# Varying a nanobody against tubulin-specific chaperone A

The target is tubulin-specific chaperone A from Xylariomycetidae: MPAPSPLKIATQAVSRLVTEEKYYQKELSSQNARIEKLDADIKNGSDTDSNAEFMLKQEQKAMEETKAVFGPLKQRIFEATQRLEEQIATAEGAQDANQDELTKAKEVLASAPKEEA

The starting nanobody, numbered sequentially along its chain, is: QLQLVESGGGLVQPGGSLRLSCEASGFIFSLVTMGWYRQAPGKQRELVAYIFRIGLAEYADSVKGRFTISRDNAKNTVYLQMNSLRPEDTAIYYCAKENYDFRPGEFDYWGKGTPVTVSS

Predicted starting complex, target first:
Amino acid sequence: MPAPSPLKIATQAVSRLVTEEKYYQKELSSQNARIEKLDADIKNGSDTDSNAEFMLKQEQKAMEETKAVFGPLKQRIFEATQRLEEQIATAEGAQDANQDELTKAKEVLASAPKEEA
Amino acid sequence: QLQLVESGGGLVQPGGSLRLSCEASGFIFSLVTMGWYRQAPGKQRELVAYIFRIGLAEYADSVKGRFTISRDNAKNTVYLQMNSLRPEDTAIYYCAKENYDFRPGEFDYWGKGTPVTVSS
């Protein structure tokens, strides 16, 4: 059985990285929600012990670590999409191109985040 | 030097369990996606599972519900817990890592593999 084509490899790489970014976005949203609730509970007197303030600080620290992931991850996605564009161009120039792989590759490229977006 | 060392393979009866380990060195383990591939005789190497740095995992349909991938970043180790094993799971199992720096999202390095045989 032959190895996967470079086009398929590049397509899967972009898909994996985009999936990873979506997971971090969901985690960031969850962190924001937990921080808002803890902050509101402290202000309303619903949770007045020092444990709540410690938990708030821990959640804030975790959110900053999550935020720090996005810069490098966006750069990695940008690099993977550049490689995918190269492989699409190569495949379109080849007479033996797999059309199903090309269609999937273009769908994945179109769905990938752009720097401006 | 970059190394991936698999262990935990062996002979097991159908319905049994094995836990594979892969100890990694030579790169920043906590930054990369890790995976398990397998190759049965006469077949193409296939992805079994992969796990993102944040601990979330994806599985091949053939192993969902039976296999669990996990990672311990403090130990630079990735695991594959294989339950309810079937003869079709017989293969050499390879640990794999993402090419974080140069080809992000691509798996580009595999260990030597650890053989798993499931026979009655």

Every structure and outcome described here comes from a model's prediction, and none has been measured.

## P104W

The first candidate puts tryptophan in place of Pro104 in the binder's CDR3 loop. The starting design cannot be placed reliably on the target, so the proline's contacts are unknown. Predicted affinity falls. The candidate's placement is also uncertain, leaving no contacts to explain the result, and the starting design is kept.

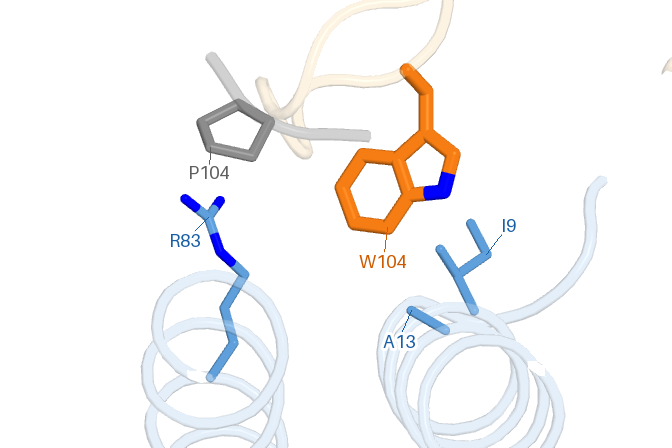
P104W, with the old binder laid onto the new pose, shows the old side chain in gray, the new one in orange and target Ile9, Ala13 and Arg83 in blue. These views use one predicted model apiece and draw its polar contacts as dashes; the discussion ignores those that don't recur across predictions.

## F102Y and P104S

Two CDR3 replacements add a hydroxyl to Phe102 and turn Pro104 into serine, with neither residue's contacts known. The pair is disfavored by the calculation. No dependable pose emerges, and the cost cannot be assigned to either replacement.

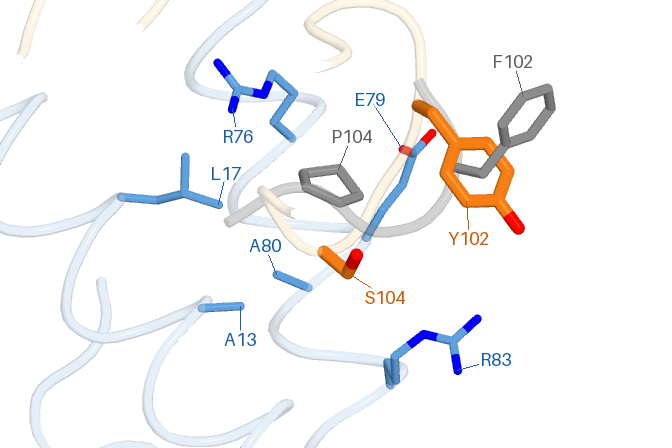
F102Y and P104S are shown with target Leu17, Arg76, Glu79 and Arg83.

## I54L

In CDR2, Ile54, whose partners are likewise unknown, becomes leucine. Computed binding goes up, making this the best design so far. The binder now has a credible pose, with Leu54 against target Tyr24 and Val69. Both side chains are hydrophobic and equal in size, but leucine branches farther from the backbone, so its shape probably suits this patch better.

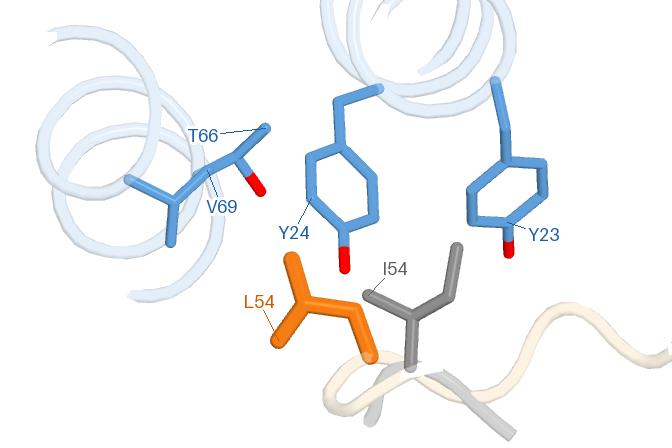
I54L is shown with target Tyr23, Tyr24, Thr66 and Val69.

## F52Y and G105D

With Leu54 carried forward, tyrosine replaces CDR2 Phe52, which rests on target Thr19 and Glu20. Aspartate also replaces CDR3 Gly105, whose backbone hydrogen-bonds to target Arg16. Predicted affinity falls sharply, and the pose becomes unreliable. The added hydroxyl may fit badly, or the loop may need glycine's backbone freedom, but the two effects cannot be separated.

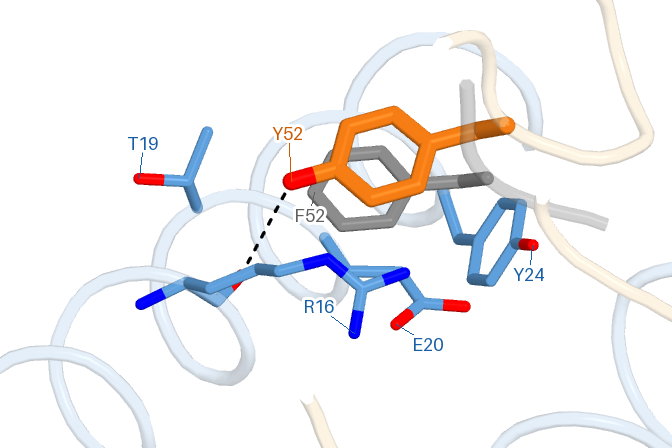
F52Y appears with target Arg16, Thr19, Glu20 and Tyr24.

## Y100L

Tyr100 in CDR3, which lies against target Arg76, changes to leucine. This candidate is a poorer predicted binder. Leucine still touches Arg76, but like charges now approach elsewhere: binder Arg53 nears target Arg76, and binder Glu98 nears target Glu20. The aromatic ring may help hold these charged groups in a more comfortable arrangement.

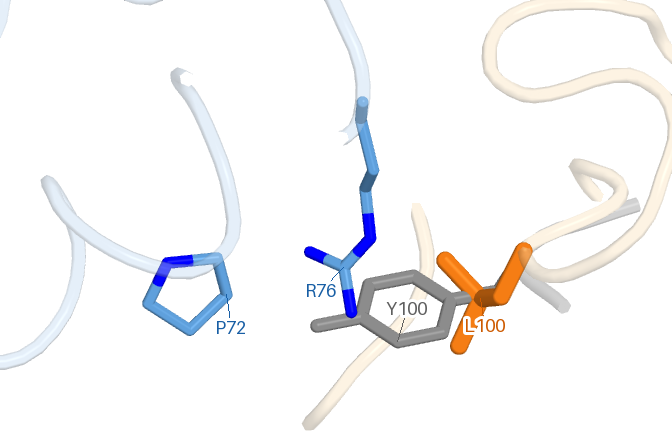
Y100L is drawn beside target Pro72 and Arg76.

## P104K

In the best design so far, binder Pro104 leans on target Arg76. With lysine in its place, computed binding goes down steeply. The model no longer settles on a pose. A flexible, positive side chain is plausibly a poor substitute for a rigid, neutral ring beside an arginine.

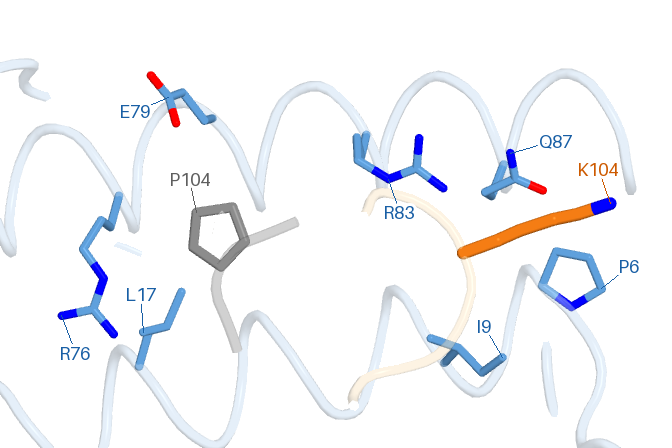
P104K, laid onto the earlier design's pose, is shown with target Leu17, Arg76, Glu79 and Arg83.

## L54Y

Tyrosine takes the place of binder Leu54, which contacts target Tyr24 and Val69. The candidate is inferior by the score, so leucine stays. Its new contacts cannot be trusted, but since isoleucine also trails leucine, this patch seems to select for shape more than for hydrophobic bulk.

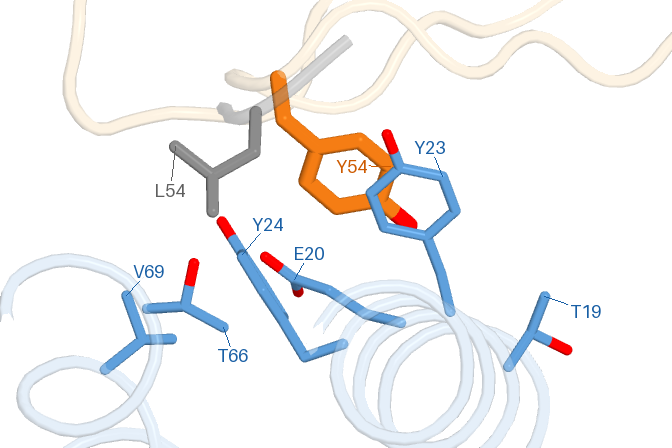
L54Y appears among target Tyr23, Tyr24, Thr66 and Val69.

## P104N

This candidate exchanges binder Pro104, next to target Arg76, for asparagine. It is strongly disfavored by the calculation, and its position on the target is unresolved. Asparagine is neutral, so charge repulsion alone cannot account for the losses at this site. Removal of the proline ring is a more likely common cause.

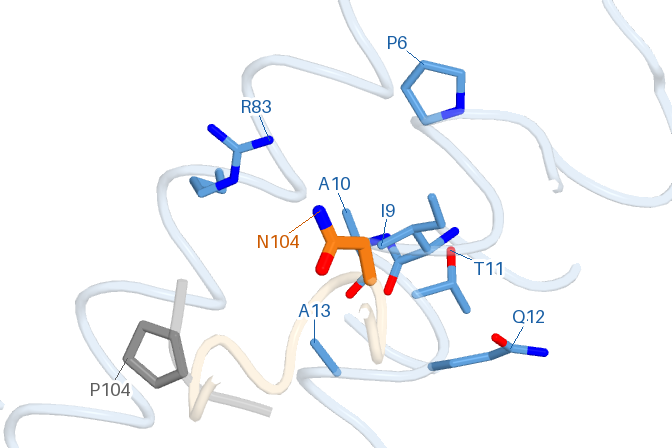
P104N, laid onto the earlier design's pose, is drawn with target Ile9, Gln12, Ala13 and Arg83.

## P104T

Threonine now replaces binder Pro104 at its contact with target Arg76. Predicted affinity falls a long way, again without a trustworthy pose. Even a compact, branched residue does not stand in for proline, which suggests that the loop depends on the way proline restricts its backbone.

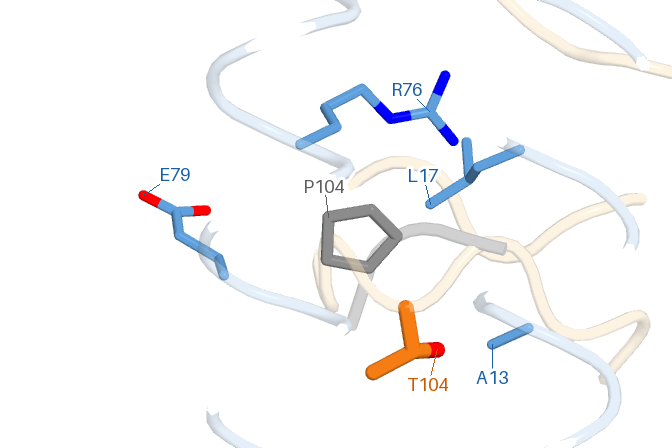
P104T is shown with target Ala13, Leu17, Arg76 and Glu79.

## Y100L and G105T

Leucine replaces binder Tyr100, which touches target Arg76, while threonine replaces binder Gly105, whose backbone bonds to target Arg16. The result is a much poorer predicted binder with no clear placement. Y100L alone costs less, so threonine probably adds to the damage, perhaps by crowding the loop or straining its backbone.

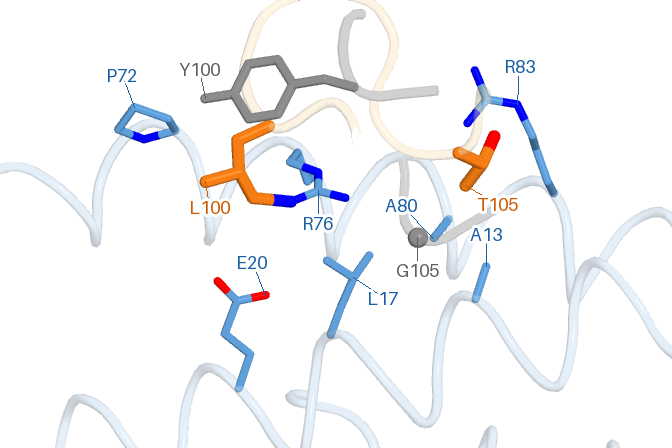
Y100L and G105T appear with target Ala13, Leu17, Glu20 and Arg76.

## L56G

Leu56 in CDR2 sits against target Tyr23, and glycine removes its side chain altogether. Predicted affinity rises greatly, and the candidate becomes the best design so far.

The Gly56 backbone now hydrogen-bonds to target Tyr23. Elsewhere, binder Glu58 meets target Thr19, binder Tyr100 hydrogen-bonds to target Arg76, and binder Pro104 reaches target Leu17, although binder Glu98 loses its salt bridge to Arg76. Such scattered changes suggest that removing the leucine lets both loops seat better. A side chain can touch the target and still be in the way.

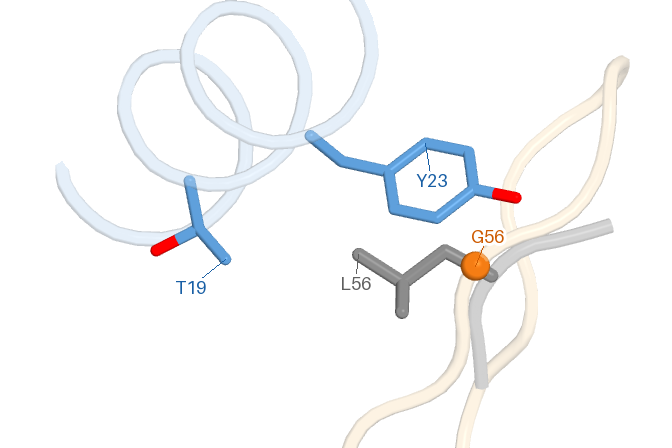
L56G is drawn with target Thr19 and Tyr23.

## R53D

In the binder carrying Leu54 and Gly56, Arg53 only grazes target Glu20, Tyr24 and Val69. Replacing it with aspartate gives a candidate that is far inferior by the score.

Asp53 hydrogen-bonds to target Tyr24 but brings a negative charge close to target Glu20. Binder Glu98 regains its salt bridge to target Arg76, while binder Pro104 leaves target Leu17. Repulsion and lost packing probably outweigh the new polar contacts.

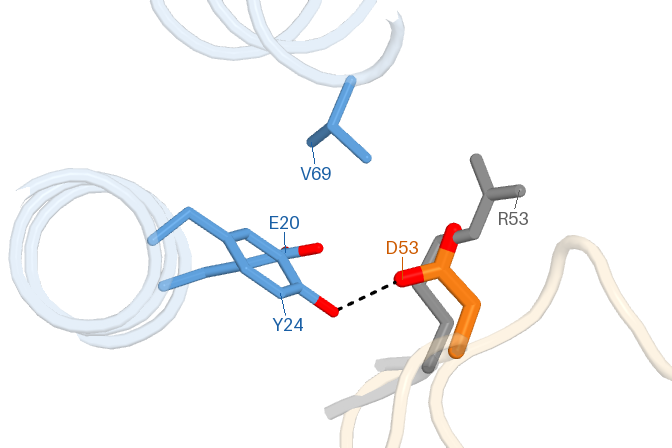
R53D is shown beside target Glu20, Tyr24 and Val69.

## Y50W

Tyr50 in CDR2, which rests against target Arg16, is enlarged to tryptophan. Computed binding is essentially unchanged, and tyrosine is retained. Trp50 keeps the contact, suggesting that either flat ring can serve beside this arginine. At target Arg76, a salt bridge from binder Glu98 returns and the hydrogen bond from binder Tyr100 disappears, which may be an even trade.

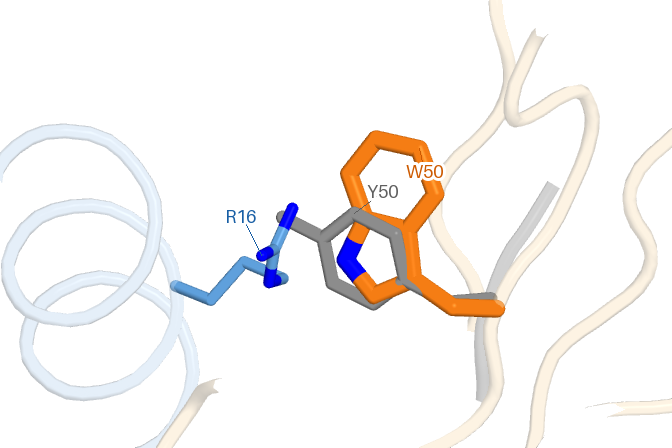
Y50W appears with target Arg16.

## F52H

Binder Phe52 now contacts target Thr19, Glu20, Tyr23 and Tyr24, and this candidate swaps it for histidine. The replacement is heavily disfavored by the calculation. The pose is too uncertain to interpret, but a smaller, more polar ring probably covers this stretch of helix less well.

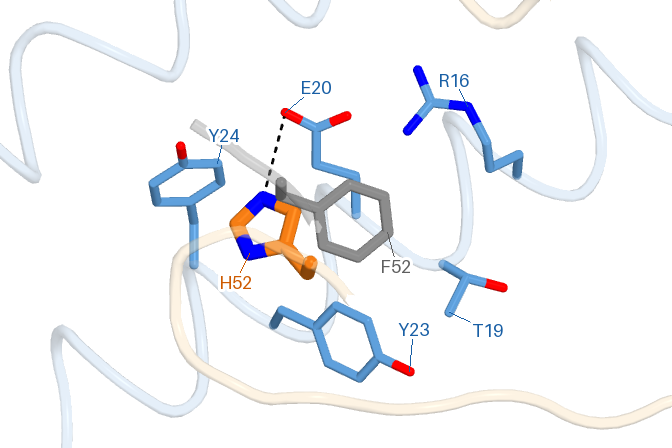
F52H is drawn with target Thr19, Glu20, Tyr23 and Tyr24.

## R53G and R103K

Glycine replaces binder Arg53, which brushes target Glu20, Tyr24 and Val69. In CDR3, lysine replaces Arg103, which presses against target Arg83 despite their shared positive charge. Predicted affinity rises, and both replacements join the best design so far.

The Gly53 backbone hydrogen-bonds to target Tyr24, and Lys103 touches target Arg83 without the close approach of like charges. Target Arg76 regains its salt bridge with binder Glu98 and loses its hydrogen bond with binder Tyr100. A closer CDR2 fit, reduced repulsion or both could explain the gain, since neither replacement is tested alone.

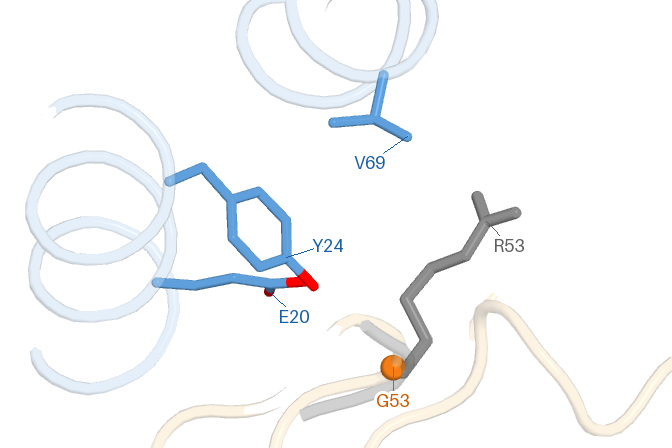
R53G is shown with target Glu20, Tyr24 and Val69.

## G56L and E106Y

Binder Gly56, by now only in light contact with target Tyr23, returns to leucine. Meanwhile CDR3 Glu106, which touches target Ile9, becomes tyrosine. Computed binding goes down markedly, and the complex loses its well-defined arrangement. This agrees with the earlier preference for glycine at position 56, though Tyr106 may contribute too.

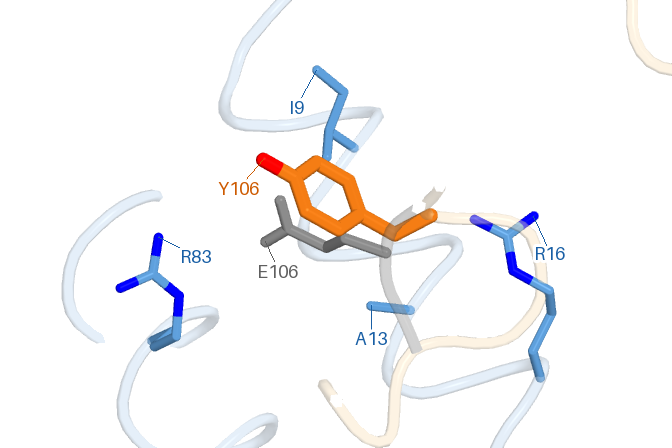
E106Y, laid onto the earlier design's pose, appears with target Ile9, Ala13, Arg16 and Arg83.

## K103R and P104S

Binder Lys103, beside target Arg83, reverts to arginine, and binder Pro104, against target Leu17 and Arg76, becomes serine. This is a far poorer predicted binder.

Arg103 keeps the contact with target Arg83. Ser104 touches and hydrogen-bonds to target Arg76, and its backbone bonds to Arg83, but it misses Leu17. Binder Glu58 also parts from target Thr19. The extra hydrogen bonds apparently do not repay the loss of proline's shape and packing, although the arginine may share the blame.

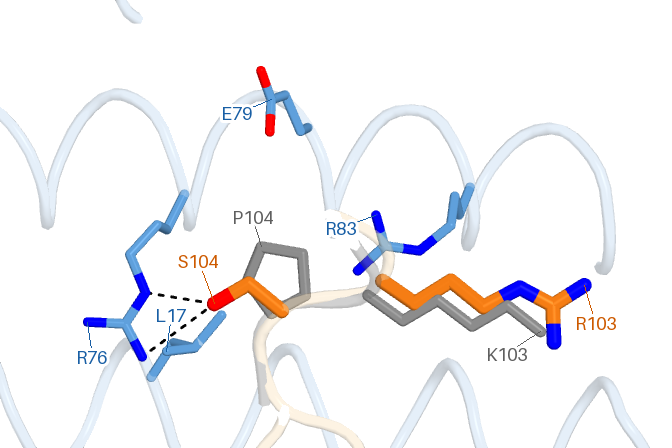
K103R and P104S are drawn with target Leu17, Arg76, Glu79 and Arg83.

## F52K

Lysine replaces binder Phe52, whose ring lies across target Thr19, Glu20, Tyr23 and Tyr24. Predicted affinity falls drastically, and no reliable pose remains. Lysine could in principle pair with target Glu20, but the site seems to need a broad nonpolar face more than an opposite charge.

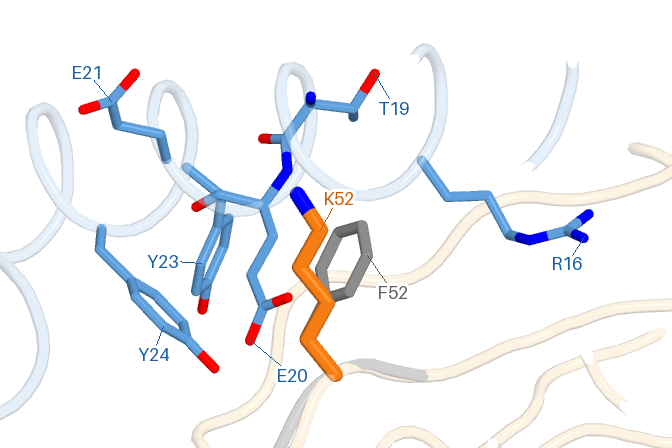
F52K, laid onto the earlier design's pose, is shown with target Thr19, Glu20, Tyr23 and Tyr24.

## The final design

The best design overall carries R53G, I54L, L56G and R103K, and it is a far better predicted binder than the start, with a confidently modelled interface.

Its sequence is: QLQLVESGGGLVQPGGSLRLSCEASGFIFSLVTMGWYRQAPGKQRELVAYIFGLGGAEYADSVKGRFTISRDNAKNTVYLQMNSLRPEDTAIYYCAKENYDFKPGEFDYWGKGTPVTVSS

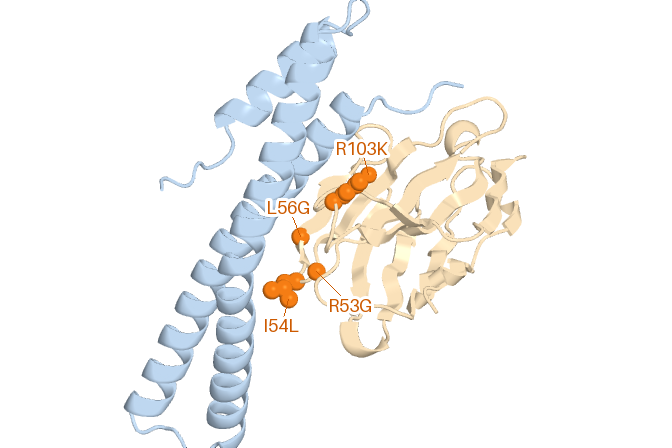
The whole final complex shows the target in pale blue, the binder in pale orange and the side chains that differ from the start as orange spheres.

## What this target wants from a binder

The predictions favor a close fit to a helical surface with a tyrosine-rich patch and several arginines. In CDR2, they favor Phe52 across target Thr19, Glu20, Tyr23 and Tyr24, and Leu54 against target Tyr24 and Val69. Small neighbors appear to help: glycine is strongly favored over leucine at binder position 56, and glycine at 53, favored together with Lys103, joins Leu54 in backbone bonding to target Tyr24. Binder position 50 accepts tyrosine or tryptophan against target Arg16.

In CDR3, the predictions favor Pro104 against target Leu17 and Arg76, and aromatic Tyr100 beside that arginine, which also forms a salt bridge with binder Glu98. Binder Gly105 and Phe107 engage target Arg16, while binder Lys103 meets target Arg83.

The calculations argue against a polar or charged substitute for binder Phe52, an acidic residue at 53 near target Glu20, bulk at 56, and giving up Pro104. Side chains at 105 also look risky, though they are tried only alongside other replacements. Overall, the predictions favor nonpolar fit and loop shape over hydrogen bonds gained at the price of lost packing or close like charges.